The target was an NTF2 fold immunity protein domain-containing protein from an unclassified Lactobacillus, possibly a single domain of it: MEQIDKRELENQIYSFMKEMNIWEVETEQKYSEVGIEDYGVEAGKKLKSIYDAYLTVKDRHLGRLPIPNAGFPPEYDLNCEKITNVTVLSSKKVKVETIWTHPVVEESKIKYRYIMINSNGKWLLDSKKMYSSVTQKWKGITF

The starting binder was a nanobody: QVQLQESGGGLVQPGGSLRLSCAASGTWNLSNLMGWYRQAPGKERELVASIRALQHDEYAESVEGRFTISRDNVKNTLYLQMNSLKPEDTAMYYCRDVIKESWGQGTQVTVSS

Computed backbone of the complex, before any changes:
Amino acid sequence: MEQIDKRELENQIYSFMKEMNIWEVETEQKYSEVGIEDYGVEAGKKLKSIYDAYLTVKDRHLGRLPIPNAGFPPEYDLNCEKITNVTVLSSKKVKVETIWTHPVVEESKIKYRYIMINSNGKWLLDSKKMYSSVTQKWKGITF
Amino acid sequence: QVQLQESGGGLVQPGGSLRLSCAASGTWNLSNLMGWYRQAPGKERELVASIRALQHDEYAESVEGRFTISRDNVKNTLYLQMNSLKPEDTAMYYCRDVIKESWGQGTQVTVSS
Repeated sequence: MEQIDKRELENQIYSFMKEMNIWEVETEQKYSEVGIEDYGVEAGKKLKSIYDAYLTVKDRHLGRLPIPNAGFPPEYDLNCEKITNVTVLSSKKVKVETIWTHPVVEESKIKYRYIMINSNGKWLLDSKKMYSSVTQKWKGITF
Repeated sequence: QVQLQESGGGLVQPGGSLRLSCAASGTWNLSNLMGWYRQAPGKERELVASIRALQHDEYAESVEGRFTISRDNVKNTLYLQMNSLKPEDTAMYYCRDVIKESWGQGTQVTVSS
């Protein structure tokens, strides 16, 4: 039975969040300079490279590809999103829960749930859900 | 600067549906904090629905289950789908980009028999 290093898992999801933040900030700046029509395809190509590096391979509902939105505030920011719990579901599957605090509306807190799957020794992100306090249900969302 | 223009309002019978659109000008990208507001005659403007992140939609209790906010990234457009409309929904509806502190000019929705 393989041991699961929670620190390795956390570092993997943090690295994803950092790469996404860098991409979001750059893309928003480029959109403001030259417009989504002129930069959107390049933004999508860069985002796909991040997805290919960090996500499992499967058919998903349309995420942010092929022409992604990127605006202020960024969706991913290590200053805003904190891991609150890591639950081992199996030797190759882990649930990571976070709280995201809105950087402009500080009273707004959002609970996220990520599923990570070990594929050939590499931990990848498989799904992301958001909790709705109004409906008291978890809603599947894109990365 | 961002210029927001609403469309899709009109006169509809109770129980009917309308879809409002809010388009941003040119190369401007809608922010990640957007909302739909409404103002009936003699009342204060109130929040109806908001997106606080790309996939974070929230609703006023009075419209929950009937209204849906969404956005189309390619068209750079915010939508409000309004189903099961009631006379109480009669108002001028405004789109707002909260980050850019920008309002649209509004579109009238009138629900009457």

The site consisted mostly of loops. The binder's CDR1 lay along target residues Asn69 to Pro73, CDR2 reached Glu75, His102 and the C-terminal tail, and CDR3 met Phe72, Pro73 and Val104. Numbering is sequential along each chain and follows no antibody scheme.

All structures and binding outcomes were computed, and none was measured. Each variant was built on the best design so far, called the incumbent.

## Variant 1: Asn29Glu, Asn32Arg

Binder Asn29 touched target Tyr31 and hydrogen-bonded to the Ala70 backbone, while binder Asn32 bonded to target Asn69 and the backbone from Gly71 to Pro73. Against the starting design, the variant lost heavily on predicted affinity. No reliable pose emerged, perhaps because longer, charged side chains fitted poorly against this loop.

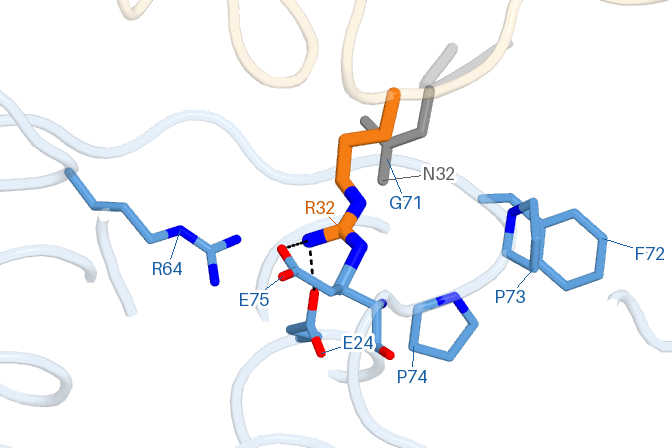
Asn32Arg is shown with the old side chain gray, the new one orange, and target residues, including Gly71, Phe72 and Pro73, blue. Only one of the repeated predictions is pictured each time, with dashes for its possible hydrogen bonds; a bond that most other predictions lack is treated as absent in the text.

## Variant 2: Asn29Gln, Asn32Gly

Of the same loop-binding asparagines, one was lengthened and the other lost its side chain. The variant was computed to be strongly affinity-lowering. Its placement was uncertain, but this second loss suggested that the loop favored a short amide at one or both positions.

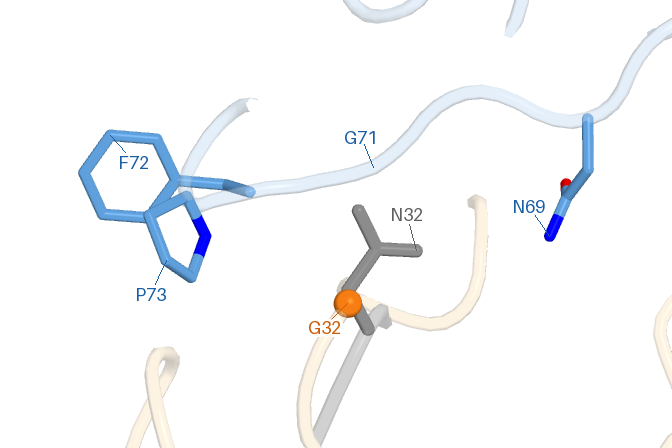
Asn32Gly is shown beside target Asn69, Gly71, Phe72 and Pro73.

## Variant 3: Thr27Val, Ala53Ser

Binder Thr27 only grazed target Tyr31 and Gly35, as binder Ala53 did target Glu75 and Trp100. On this prediction, the edits would make binding much weaker. There was no dependable pose, and such faint original contacts did not explain the loss.

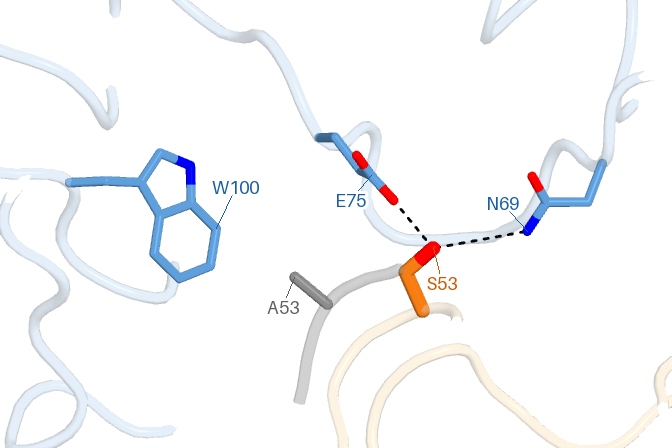
Ala53Ser is shown near target Asn69, Glu75 and Trp100.

## Variant 4: Arg52Ile, Leu54Arg

In CDR2, Arg52 hydrogen-bonded to target Ser108 and, through its backbone, His102. Binder Leu54 rested against target Arg64, Asn69 and Glu75. The variant won on predicted affinity and became the incumbent.

Arg54 formed a salt bridge with target Glu75 and hydrogen bonds to Thr142 and the Phe143 backbone, while Ile52 kept only the backbone bond. Arginine's reach and many hydrogen-bond donors probably outweighed the nearby positive charge of target Arg64, though neither edit was tested alone. Elsewhere, binder Asn32 lost its bond to target Asn69, and binder Asp57 its salt bridge to target Lys139.

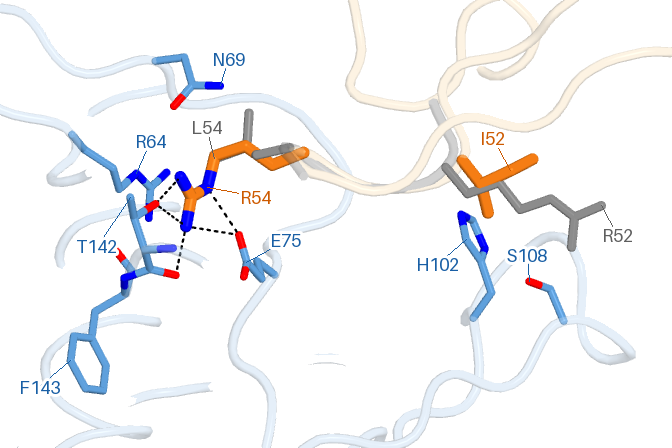
Arg52Ile and Leu54Arg are shown among target Arg64, Glu75, His102 and Thr142.

## Variant 5: Gln55Asn, His56Gln

Binder Gln55 lay against target Ile141 and hydrogen-bonded to Thr142, and binder His56 covered target Ile110 and Met130. The variant was modelled as affinity-lowering. Gln56 kept its partners, but Asn55 retained only Ile141, and binder Leu33 left target His102. The shorter amide probably could not reach Thr142.

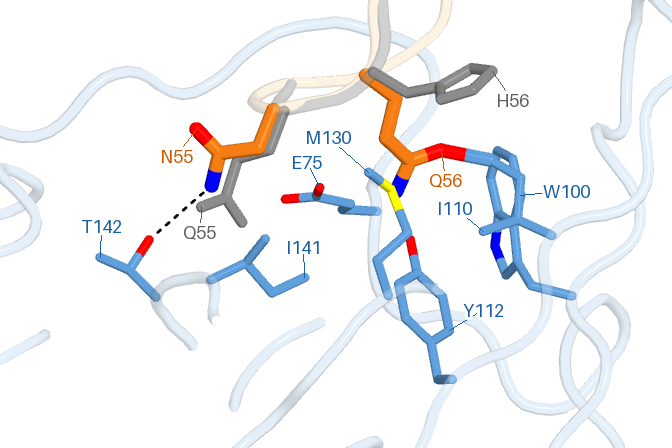
Gln55Asn and His56Gln are shown with target Ile110, Met130, Ile141 and Thr142.

## Variant 6: Arg54Ser, Gln55Trp

Both original binder residues hydrogen-bonded to the target's tail, and Arg54 also paired with target Glu75. The prediction was much weaker binding. No pose could be trusted, but a short serine and a bulky indole seemed unlikely to rebuild that polar network.

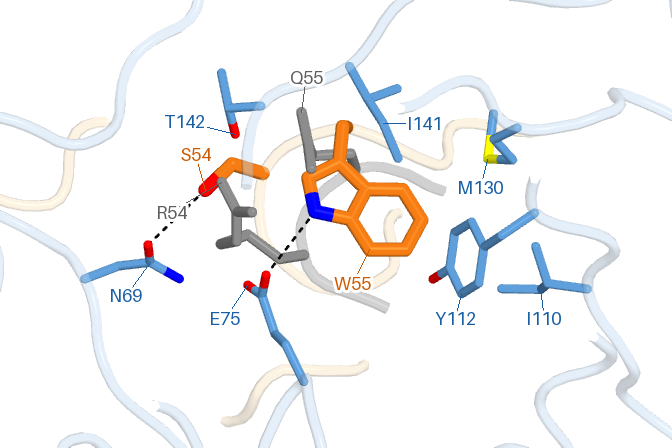
Arg54Ser and Gln55Trp are shown with target Glu75, Ile141 and Thr142.

## Variant 7: Arg54Tyr, Gln55Arg

Here an aromatic ring replaced the partner of target Glu75, and the positive charge moved to the position facing target Ile141 and Thr142. The variant fell far behind the incumbent on predicted affinity. Its pose was unresolved, though the result hinted that a neighboring arginine could not stand in for Arg54.

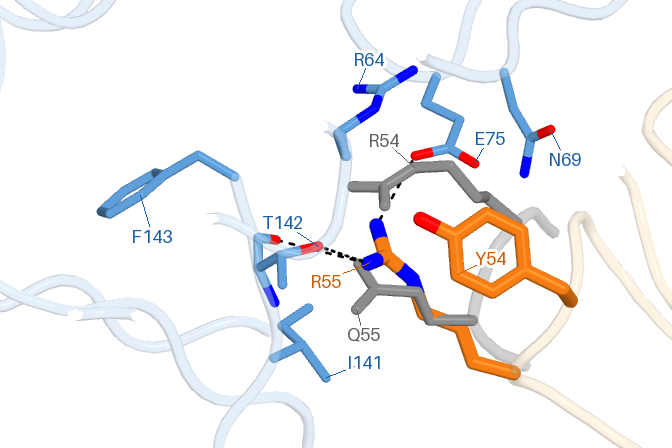
Arg54Tyr and Gln55Arg are shown with target Arg64, Glu75 and Thr142.

## Variant 8: Arg54Ser, Gln55His

The side chains bonded to target Glu75 and Thr142 gave way to two other polar ones. The variant was computed to be sharply affinity-lowering and had no convincing pose. Polarity alone was apparently insufficient without suitable reach or charge.

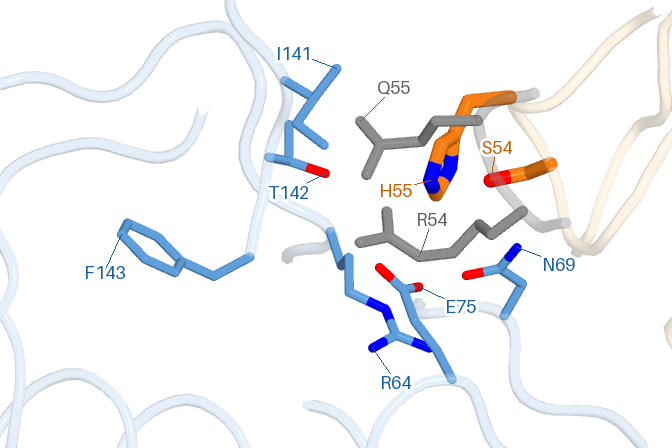
Arg54Ser and Gln55His are laid onto the incumbent's pose near target Glu75, Ile141 and Thr142.

## Variant 9: Leu33Phe, Ile52Val

Binder Leu33 nestled against target His102, Val104 and Val105, and the binder's Ile52 backbone bonded to that histidine. On this prediction, the edits would weaken binding. Val52 kept the bond, but Phe33 lost Val104, so a flat ring may have fitted this patch less well than branched leucine.

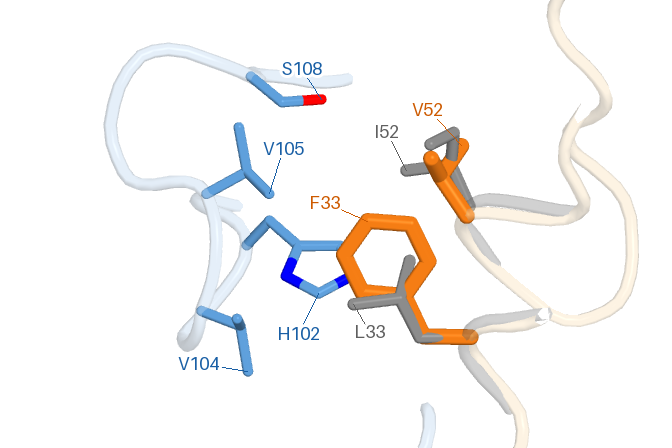
Leu33Phe and Ile52Val are shown with target His102, Val104 and Val105.

## Variant 10: Ile52Ser, Arg54Gly

Binder Ile52 adjoined target His102, while binder Arg54 linked target Glu75 and the tail. Against the incumbent, the variant lost by a wide margin on predicted affinity. It could not be placed reliably. Glycine offered no salt bridge, and both edits may have loosened CDR2.

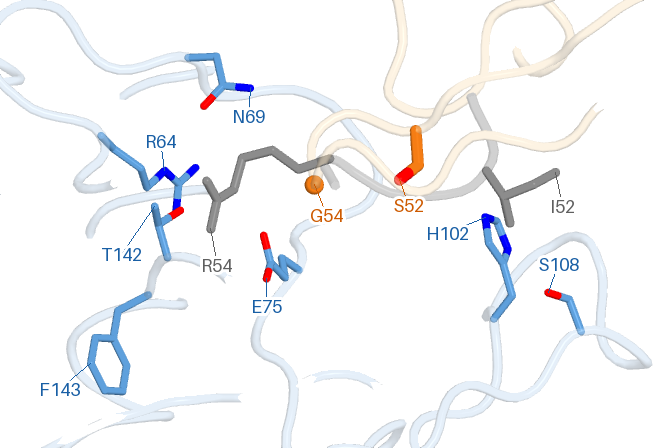
Ile52Ser and Arg54Gly are laid onto the incumbent's pose near target Glu75, His102 and Thr142.

## Variant 11: Arg54Pro, Ile99Thr

Binder Arg54 held target Glu75 and the tail, and Ile99 in CDR3 covered target Phe72, Pro73 and Val104. The variant was modelled as strongly affinity-lowering. Pro54 merely touched Glu75, and Thr99 lost Val104. Binder Asn29 and Ala53 also lost their packing against target Tyr31 and Trp100, respectively. Missing polar bonds and reduced hydrophobic contact probably both contributed.

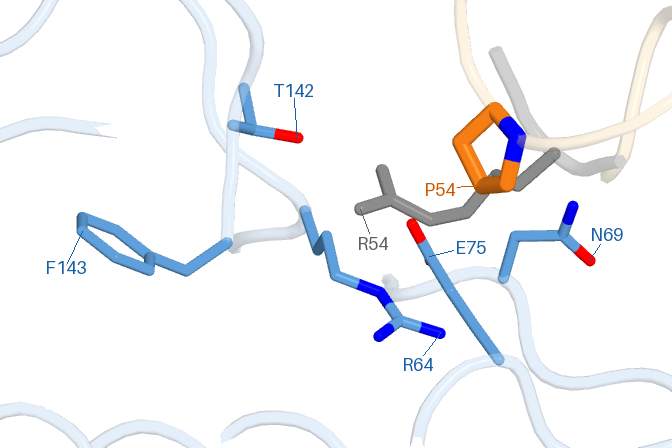
Arg54Pro is shown with target Arg64, Glu75 and Thr142.

## Variant 12: Ser31Pro, Ala53Gly

Binder Ser31 brushed target Phe72, and binder Ala53 sat against target Trp100 in the incumbent. These edits were expected to make binding far weaker, and no credible pose was found. Proline may have distorted CDR1, or glycine may have removed a useful methyl contact.

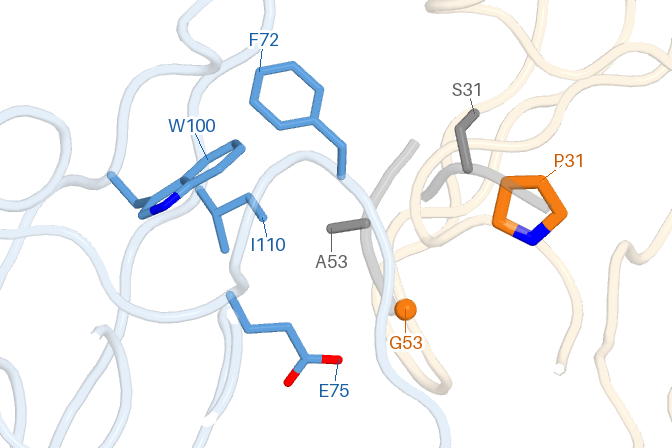
Ser31Pro and Ala53Gly are shown with target Phe72 and Trp100.

## Variant 13: Ala53Ser, Arg54Ser

Serines replaced the binder's methyl against target Trp100 and its arginine at target Glu75. The variant lost to the incumbent on predicted affinity. Ser53 made only glancing contacts, and Ser54 hydrogen-bonded to Glu75 without reaching the tail. The loss was milder than when Arg54Ser accompanied edits to Gln55, suggesting that the glutamine mattered too.

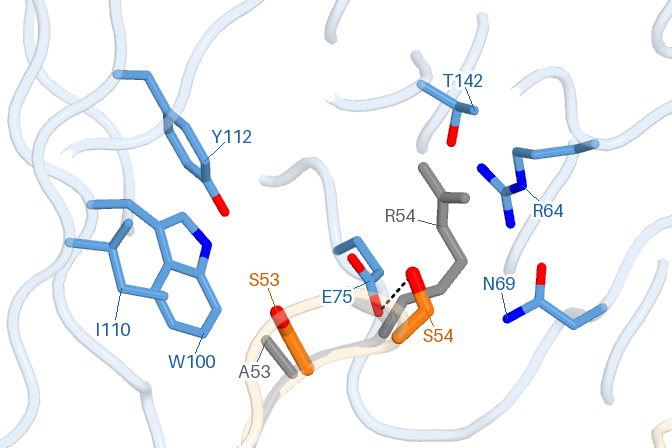
Ala53Ser and Arg54Ser are shown with target Glu75, Trp100 and Thr142.

## Variant 14: Ser31Trp, Asn32His

Binder Ser31 scarcely met target Phe72, whereas binder Asn32 bonded to the target backbone around it. The variant was computed to be markedly affinity-lowering. Trp31 reached target Asn69, and His32 lay along the loop without hydrogen bonds. Binder Ala53 also slipped from target Trp100, and binder Ile99 from target Pro73. The new packing apparently could not replace what was lost.

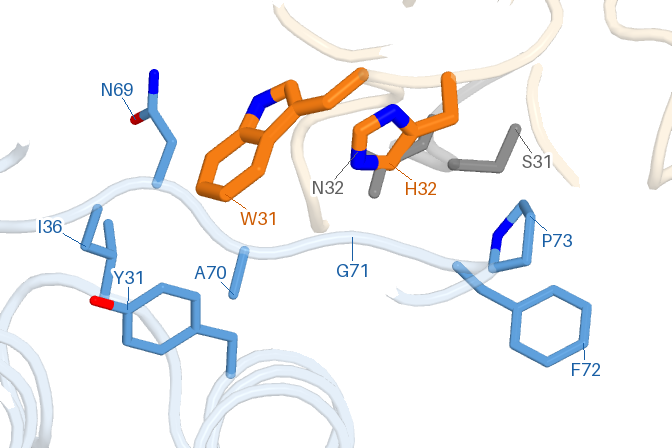
Ser31Trp and Asn32His are shown beside target residues Asn69 to Pro73.

## Variant 15: Asp57Phe, Ile99Tyr

Binder Asp57 had no lasting target contact in the incumbent, and binder Ile99 covered target Phe72, Pro73 and Val104. On this prediction, the edits would make binding stronger, and both were carried forward.

Tyr99 kept the same partners, and Phe57 found no steady one. The new contacts lay elsewhere: binder Thr27 met target Glu33, binder Asn76 met target Ile36, and binder Lys100 formed a salt bridge with target Glu28. Binder Asn32 stopped packing against Phe72. An aromatic ring suits phenylalanine and proline neighbors and may have tilted the binder toward the target's helical residues, but neither edit could be credited alone.

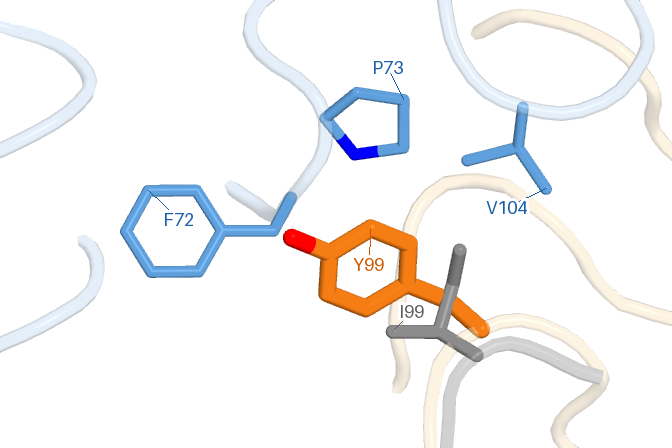
Ile99Tyr is shown with target Phe72, Pro73 and Val104.

## Variant 16: Ala53Gly, Gln55Trp

Binder Ala53 touched target Trp100, and binder Gln55 bonded to target Thr142. Against the new incumbent, the variant lost heavily on predicted affinity. Gly53 left Trp100, and Trp55 lay on target Met130 and Ile141 without the Thr142 bonds. Binder Thr27 also lost its contacts with target Ser32 to Val34. Gains elsewhere, including binder Ile52 against Trp100, seemingly did not compensate.

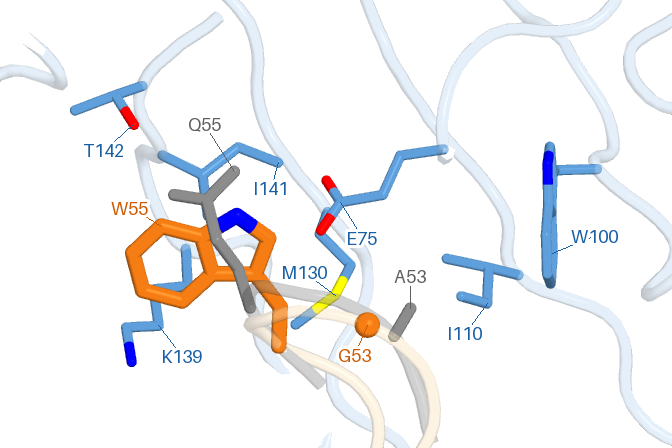
Ala53Gly and Gln55Trp are shown with target Trp100, Met130, Ile141 and Thr142.

## The design and its interface

The best design carried Arg52Ile, Leu54Arg, Asp57Phe and Ile99Tyr. It had a confidently modelled interface and was predicted to bind far better than the start: QVQLQESGGGLVQPGGSLRLSCAASGTWNLSNLMGWYRQAPGKERELVASIIARQHFEYAESVEGRFTISRDNVKNTLYLQMNSLKPEDTAMYYCRDVYKESWGQGTQVTVSS

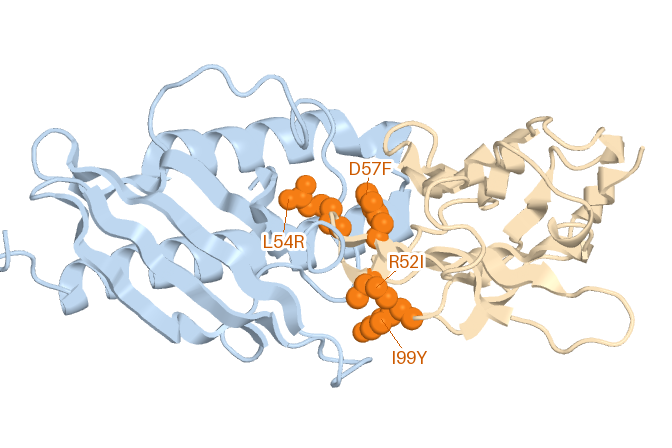
The final complex is shown with the target pale blue, the binder pale orange and the side chains that differ from the start as orange spheres.

In CDR2, the predictions favored long polar side chains: Arg54 to join target Glu75 and the tail, and Gln55 to reach target Thr142. Beside them, small Ala53 fitted against target Trp100, and His56 covered target Ile110 and Met130. In CDR1, they favored the short amides of Asn29 and Asn32 along the target backbone from Ala70 to Pro73, and aliphatic Leu33 at target Val104. In CDR3, a large residue such as Tyr99 suited the target's Phe72 patch, with binder Lys100 paired to target Glu28.

The predictions disfavored replacing Arg54, shortening or enlarging Gln55, exchanging the CDR1 asparagines, and introducing glycine or proline at the loop positions tried. Because edits always came in pairs, each single-position preference remained an inference.